Designing a minibinder against a Paenibacillaceae imine deaminase

The target was a reactive intermediate/imine deaminase from Paenibacillaceae, possibly a single domain of the full protein.

Target sequence: MNTNLNYGMDEVPFSPATPTDSLLFVSGQGATDPVTGEVTADDLEGQTLMTIRNISKILAQSGLTLEDVVKVNIYLKNRADYELFNRIYARLFPRPYPARTLVYCDLNFDLLVEIDVVAQLRKSTE

The starting design was a helical minibinder of 74 residues: PDDEDDDFKKIADDVEILLFLIEDNAQNPEEAEESRRLYEEYEEAREERSGDAMRKFLEEMYDEFEEFTGPRRR

Structure prediction before any mutation:
């Protein structure tokens, strides 16, 4: 459970993930410690690694892995980080790569990157 | 200034996160045992306190993670 995005509220107005019949929508994640809520890394590589770890843990709660991801949305703070981000990202997502959108924008806290994903739920049919 | 101690610590932190990712994505006892072996290798490499050694280990851990999430999961 990711508590670092509570924005000082008693309860946050979003879920870590929400399922439909066939898809799991995962809220935007950053490089935050899931217990303390603090940003845990100062550079892009460390933040990307931690962000993907936080996503992976949420997916695991639904029995999914990164292999089940079909769409990735990336919010990158600095244009200069594009090439480095792609080099890191290419090592962290399984092939074939999911569909992807990347935009540049300001982010909460000291985040350099935020990522949300959509994953395909596994069917429980025979 | 060239802060080699800071580089070592940052690279080691990255390696630890990647090792946790490998552990978190282990789906059977063989993969779980491999993740423990990789952590032991990391501890040995860390004792050298060398940024160069840790960078090489980081690359190896990326390769290992790609194997955990790639075709070998059949």
């Amino acid at each position: 459970m990711n508590t670092n995005l509570n924005y000082g509220m008693d309860e946050v107005p979003f879920s870590p993930a929400t399922p439909t019949d066939s898809l799991l929508f995962v809220s935007g994640q950053g490089a935050t410690d899931p217990v303390t809520g603090e940003v845990t890394a100062d550079d892009l590589e460390g933040q990307t690694l931690m962000t993907i770890r936080n996503i992976s843990k949420i997916l695991a709660q639904s029995g999914l892995t990164l292999e089940d991801v079909v769409k990735v949305n990336i919010y990158l703070k600095n244009r200069a980080d594009y090439e480095l981000f792609n080099r890191i990202y290419a090592r962290l997502f399984p092939r074939p790569y999911p569909a992807r959108t990347l935009v540049y924008c300001d982010l909460n806290f000291d985040l350099l990157v935020e990522i949300d994903v959509v994953a395909q739920l596994r069917k429980s049919t025979e | 200034p060239d802060d080699e101690d800071d580089d070592f610590k940052k690279i080691a932190d990255d390696v630890e996160i990647l090792l946790f990712l490998i552990e978190d994505n282990a789906q059977n006892p063989e993969e779980a045992e491999e993740s423990r072996r990789l952590y032991e290798e990391y501890e040995e490499a860390r004792e050298e306190r060398s940024g160069d050694a840790m960078r090489k280990f980081l690359e190896e851990m990326y390769d290992e993670f790609e194997e955990f999430t790639g075709p070998r999961r059949r």

The site on the target was mostly helical. It combined hydrophobic residues (L49, M50, I52, L66, L92) with acidic ones (D43, E45, E67) and basic ones (R53, K57, R91), and the binder faced it with helices 1 and 3. All structures and effects on binding were computational predictions, not measurements. Each variant was made by mutating the baseline, meaning the best binder so far, and was compared with it.

1. L21S changed a helix 1 leucine that rested against target I52 and R53. Once it was introduced, the binder was predicted to bind much more weakly, and the mutation was dropped. No reliable pose emerged, probably because a small polar serine could not fill the leucine's nonpolar niche.

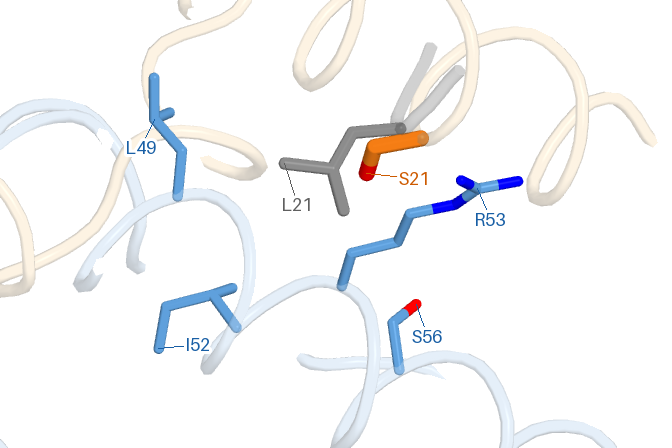
L21S laid onto the earlier pose, with the old side chain in gray, the new one in orange, and target L49, I52, R53 and S56 in blue. Each close-up shows one of several predicted models, with close polar atoms joined by dashes; some don't hold up in repeat predictions, and the text doesn't count them.

2. Y62H replaced a helix 3 tyrosine that hydrogen-bonded to target E45 and lay against L49, R91 and L92. There was reason to expect far weaker binding, so the baseline stood. The variant could not be placed with confidence. Histidine's smaller, more polar ring presumably lacked both the reach and the packing surface of tyrosine.

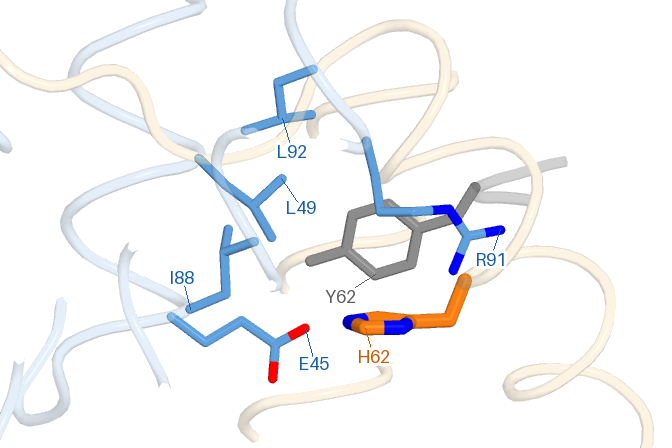
Y62H laid onto the earlier pose, with target E45, L49, I88, R91 and L92.

3. Y62I/D63Y/E66Y changed the same tyrosine along with two helix 3 acids that formed salt bridges to target R91. The computed call was much worse, and the set was discarded. The binding mode became uncertain. Losing the ring, the charge pairs or both could have been responsible.

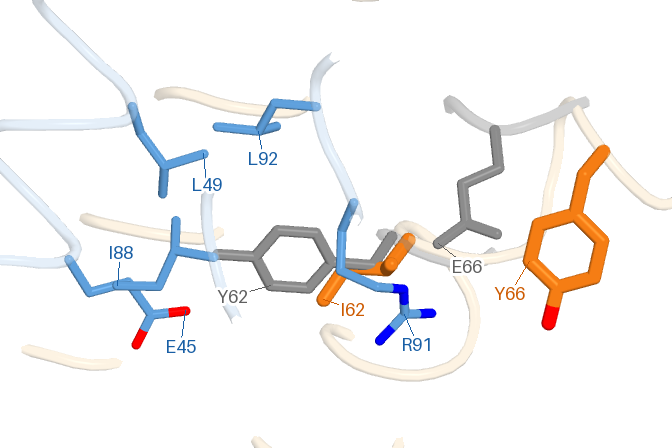
Y62I and E66Y laid onto the earlier pose, with target E45, L49, I88, R91 and L92.

4. D14H replaced a helix 1 aspartate that touched target E45 and L49, with its negative charge close to those of D43 and E45. The predicted effect was stronger binding, and this variant became the baseline. H14 kept the packing and hydrogen-bonded to target D43 and the backbone of G46, while binder K10 came to rest on D43. The gain plausibly came from exchanging charge repulsion for well-placed hydrogen bonds.

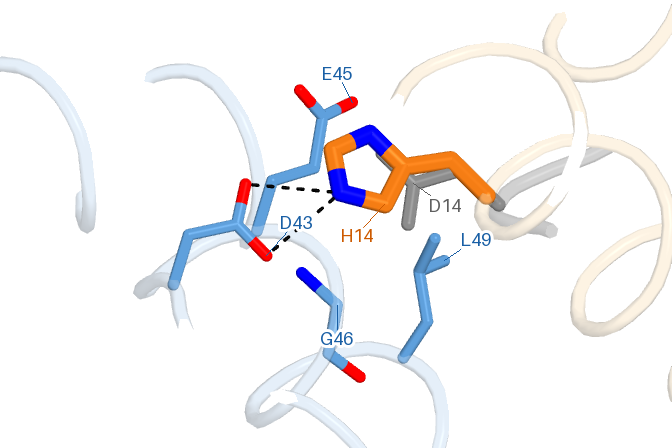
D14H with target D43, E45, G46 and L49.

5. D13F/N25H/L58R spanned both contact helices. In helix 1, D13 had no stable partner and N25 hydrogen-bonded to target S56; in helix 3, L58 grazed target E45. With these mutations the binder was modelled as tighter, and all three were carried forward. F13 lay against target T40 and A41, H25 met T65, and R58 packed and formed a salt bridge with E45. Added surface and complementary charge may both have helped, but their contributions could not be separated.

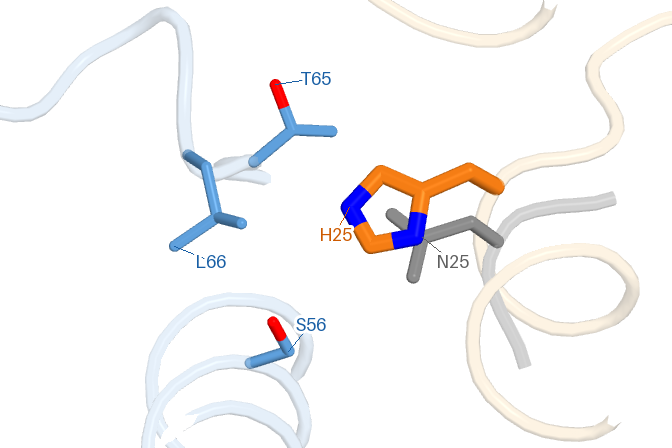
N25H with target S56, T65 and L66.

6. Y62F/E66V/R73Y removed three polar links: the Y62 hydrogen bond to target E45, the E66 salt bridge to target R91, and a salt bridge from loop residue R73 to target E67. Binding was expected to weaken, and the baseline stayed. F62 packed among target L49, I88, R91 and L92, V66 hardly reached R91, and Y73 found no lasting partner. Binder I17 also lost contact with target R53. The retained ring apparently did not compensate for these combined losses.

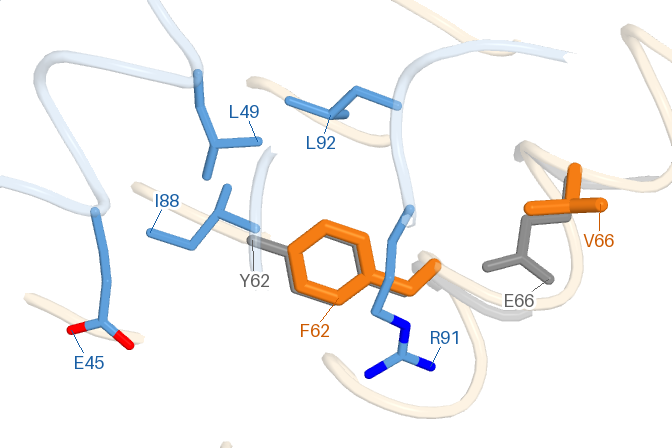
Y62F and E66V with target E45, L49, I88, R91 and L92.

7. E59A removed a helix 3 glutamate paired with target R91. The computed call was no difference, so E59 remained. Alanine made no steady contact. The bridge was probably dispensable because binder D63 and E66 also engaged that arginine.

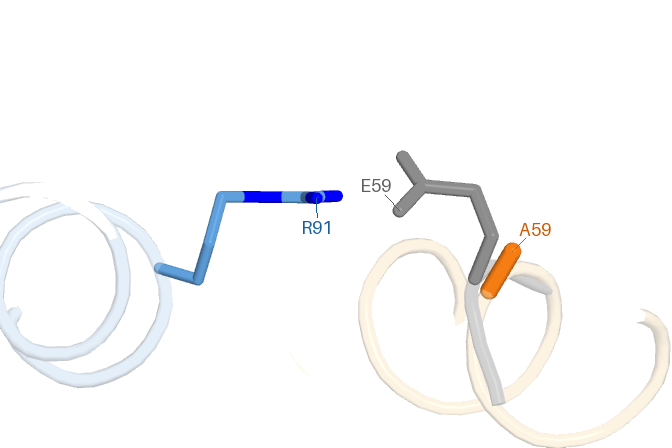
E59A with target R91.

8. H25N/E40G/T69I reverted the histidine lying on target T65, changed a helix 2 residue with no stable target contact, and replaced a helix 3 threonine that skimmed target E67 and P94. Predicted binding was neither stronger nor weaker, and none was kept. N25 only brushed target S56 and T65, I69 settled against L66, E67 and P94, and G40 remained unengaged. Binder I17 lost its contact with target R53. Gains and losses may have cancelled, or each may have been small.

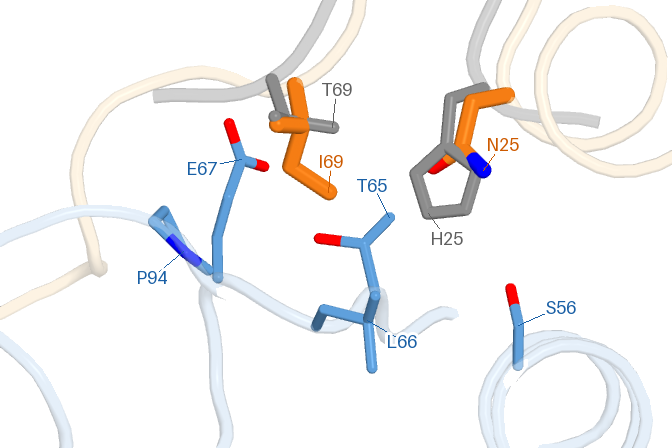
T69I and H25N with target S56, T65, L66, E67 and P94.

9. L21F/F65G/G70E altered the leucine on target I52 and R53, a helix 3 phenylalanine on target L66 and L92, and a loop glycine that grazed target E67 and P94. Once these were introduced, predicted binding became far weaker, and the variant was set aside. No dependable complex was obtained. Crowding at position 21 and a cavity or loosened helix at position 65 were both plausible causes.

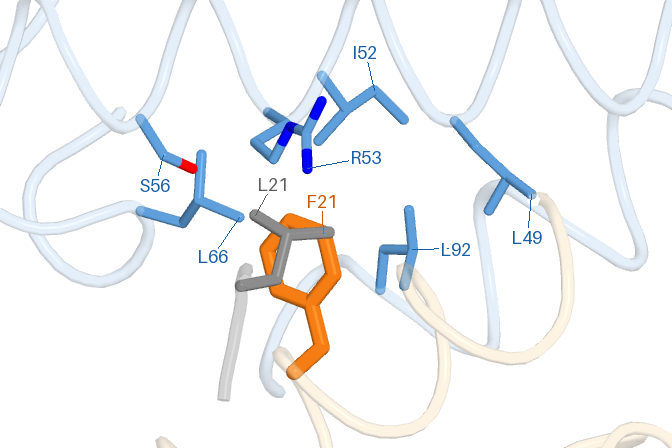
L21F with target L49, I52, R53, S56, L66 and L92.

10. D63Q neutralized a helix 3 aspartate that bridged to target R91. There was reason to expect unchanged binding, and D63 was retained. Glutamine made only glancing contact with R91. As with E59A, the two remaining acids seemed sufficient.

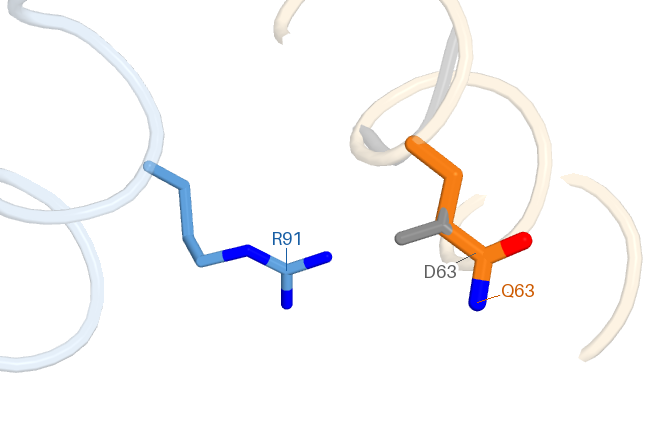
D63Q with target R91.

11. H14R/Y62D/G70N changed the histidine bonded to target D43 and G46, the tyrosine bonded to target E45, and the loop glycine near target E67 and P94. The computed call was much worse, leaving the baseline in place. The pose was too uncertain to assign contacts. Y62D was a reasonable suspect, since it removed the ring and would put an acid near target E45, but it was not tested alone.

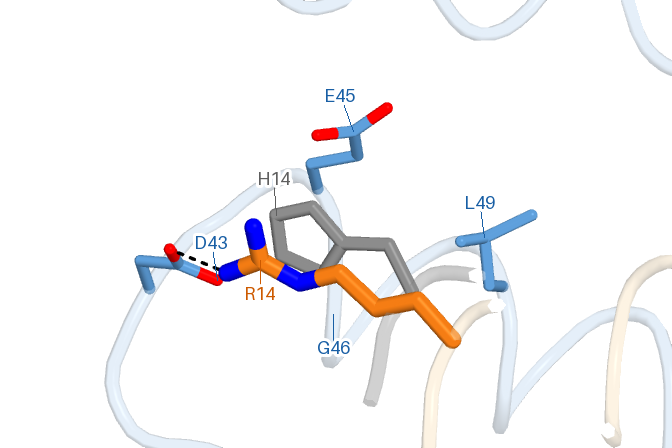
H14R with target D43, E45, G46 and L49.

12. F65E put a glutamate in place of the helix 3 phenylalanine covering target L66 and L92. The predicted effect was a large loss of binding, and F65 stayed. E65 held no stable contact, and the binder shifted. Its K10 exchanged packing on target D43 for salt bridges to D42 and D43, its H14 leaned on G46, and its F13 left T40 and A41. A carboxylate is costly to bury against leucines, so the binder had probably lost a hydrophobic anchor.

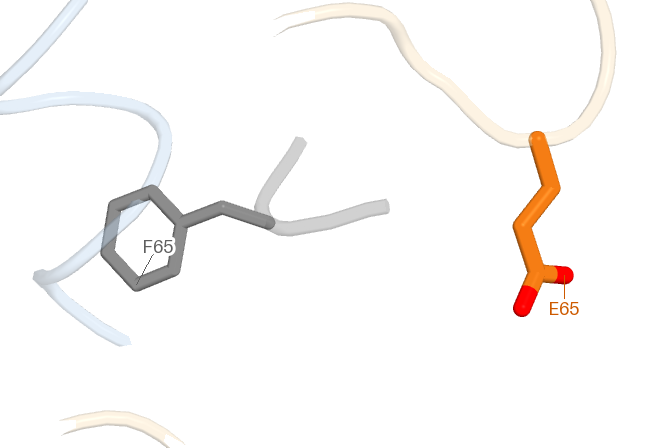
F65E with the old binder laid onto the new pose and no target residue close enough to draw.

13. K10R/H14R/E66G replaced a helix 1 lysine touching target D43, the histidine bonded to target D43 and G46, and a glutamate paired with target R91. With these mutations the binder was modelled as far weaker, and they were rejected. R10 formed a salt bridge to target D43, and R14 bridged to D43 and E45 while still packing on E45 and L49. However, the histidine's hydrogen bonds were gone, G66 had no partner, and binder F13 left target A41. The new charge pairs apparently could not offset those losses or glycine's tendency to destabilize a helix.

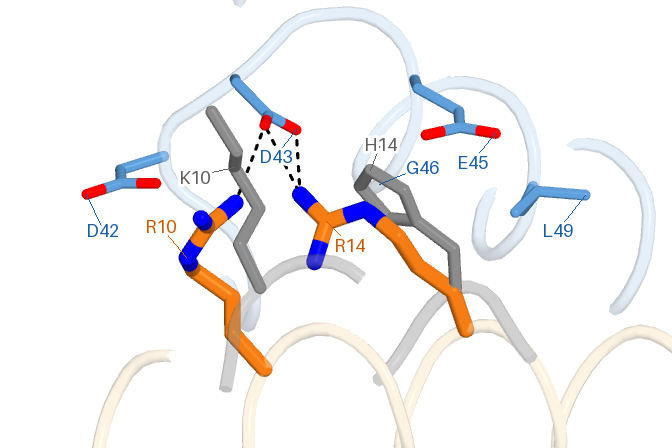
H14R and K10R with target D42, D43, E45, G46 and L49.

14. L18V shortened a helix 1 leucine that touched target L49. Binding was expected to stay about the same, and L18 was kept. Valine still reached L49, which may explain the tolerance. Binder F13 lost target T40 and A41, and binder I17 lost target R53, suggesting that those contacts mattered little.

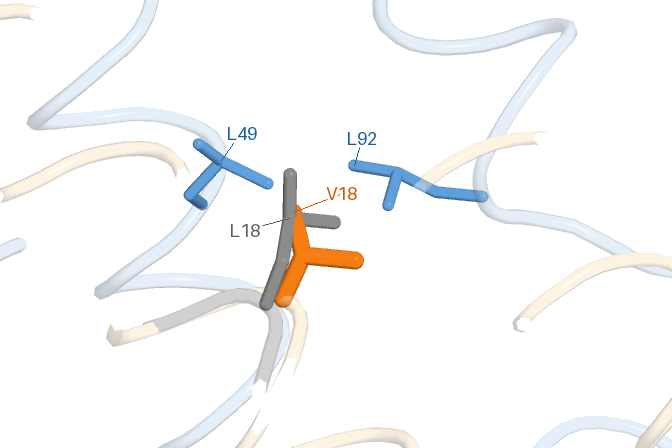
L18V with target L49 and L92.

15. D24S/R58K/E66K changed three salt-bridging residues: D24 in helix 1, paired with target R53 and K57, and R58 and E66 in helix 3, paired with target E45 and R91 respectively. The computed call was no difference, and the baseline held. K58 preserved its bridge, S24 just brushed target T65, and K66 had no steady partner. Binder F20 and T69 gained contacts with target K57 and E67 respectively, while binder F13 lost T40. The D24 and E66 bridges seemed expendable in this combination.

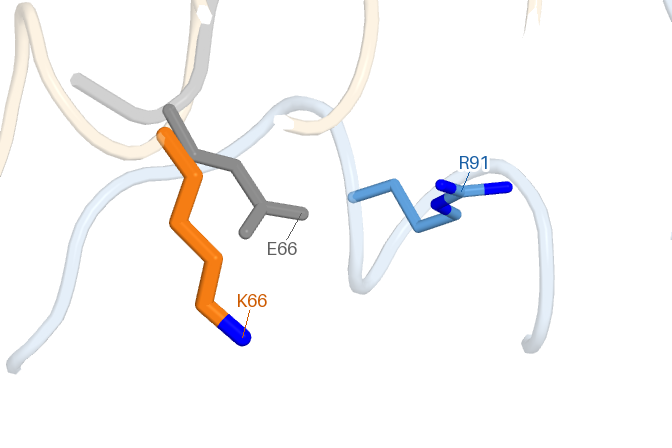
E66K with target R91.

16. F20E replaced a helix 1 phenylalanine lying against target R53. The predicted effect was stronger binding, and the variant became the baseline. E20 packed along both target R53 and K57 and formed salt bridges to each, although binder F13 lost target T40. Glutamate probably suited this patch because its methylenes could lie along the basic side chains while its carboxylate paired with their charges.

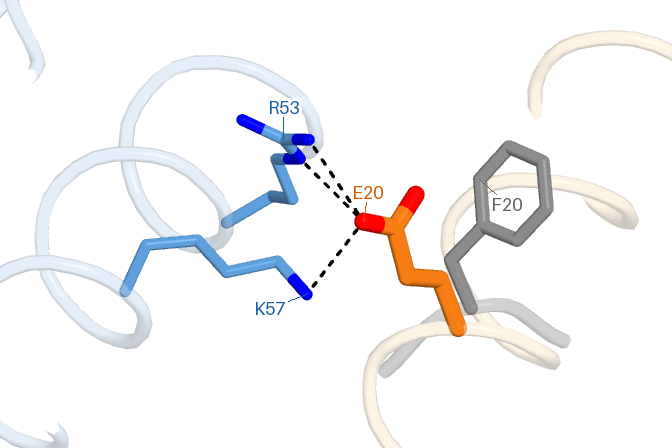
F20E with target R53 and K57.

17. T69V swapped a hydroxyl for a methyl on the helix 3 threonine, which by then rested on target P94. Once it was introduced, the binder was predicted to be neither tighter nor weaker, so T69 remained. Valine kept the same contact, as might be expected from its similar shape.

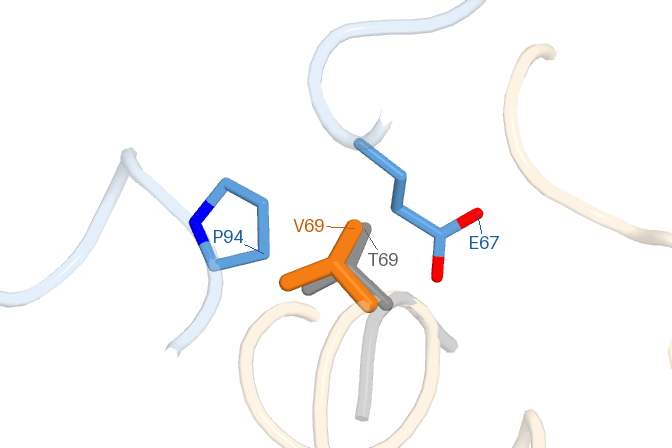
T69V with target E67 and P94.

18. K10I/I17V/T69I changed the lysine on target D43, a helix 1 isoleucine on target L49, M50 and R53, and the threonine on target P94. There was reason to expect similar binding, and the set was not adopted. I10 scarcely reached D43, V17 kept the isoleucine's partners, and I69 touched target F93 as well as P94. Binder E20 lost its packing and its bridge to target K57, while binder D24 settled against K57. The extra contacts may have balanced the losses.

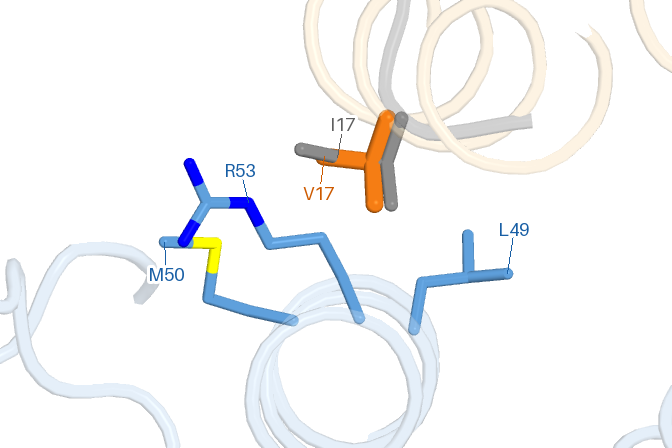
I17V with target L49, M50 and R53.

19. G70N added a side chain to the loop glycine, which only grazed target E67. The computed call was no difference, and the baseline was unchanged. N70 made no persistent contact, consistent with a position at the margin of the interface.

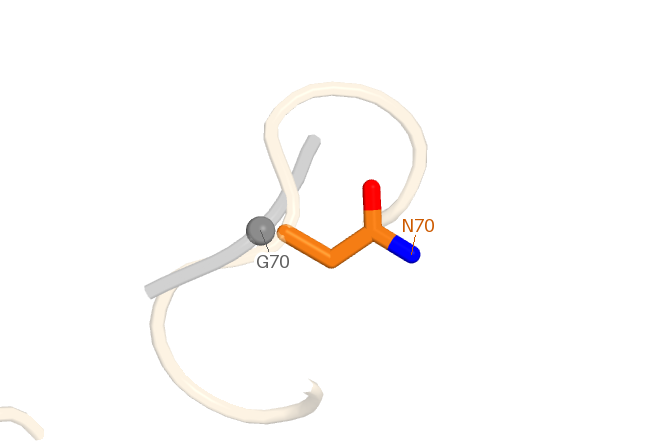
G70N with no target residue close enough to draw.

The best design was variant 16, which carried D13F/D14H/F20E/N25H/L58R. It had a confidently modelled interface and was predicted to bind far better than the starting design.

Final sequence: PDDEDDDFKKIAFHVEILLELIEDHAQNPEEAEESRRLYEEYEEAREERSGDAMRKFREEMYDEFEEFTGPRRR

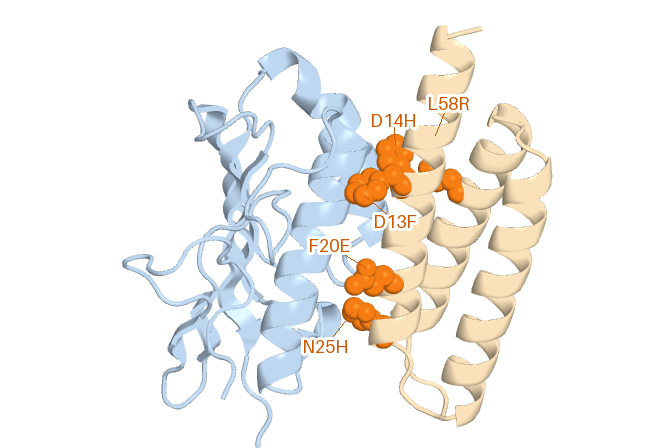
The final complex, with the target in pale blue, the binder in pale orange, and side chains that differ from the start as orange spheres.

Against this target, the predictions favored a hydrophobic core built on three binder residues: L21 on target I52 and R53, F65 on target L66 and L92, and Y62 on target L49, R91 and L92, with its hydroxyl bonded to E45. Binder I17 and L18 added aliphatic packing on target L49, and each tolerated valine, the former as part of a combination.

Around that core, the predictions favored polar side chains matched to the local surface. Histidine at binder position 14 suited the acidic patch at target D43 and E45, and glutamate at position 20 suited target R53 and K57. Binder F13, H25 and R58 were favored as a group, although only H25 and R58 held steady contacts in the final complex. Binder E59, D63 and E66 surrounded target R91, and no single one appeared essential.

The predictions argued against serine at position 21, histidine at 62 and glutamate at 65, each very costly alone, and against leaving an acid at 14. Every variant that replaced Y62, put arginine at 14, or put glycine at 65 or 66 also fared worse, although most of that evidence came from combined mutations. Overall, they favored keeping the leucine and aromatic anchors intact and fitting hydrogen bonds and opposite charges around them.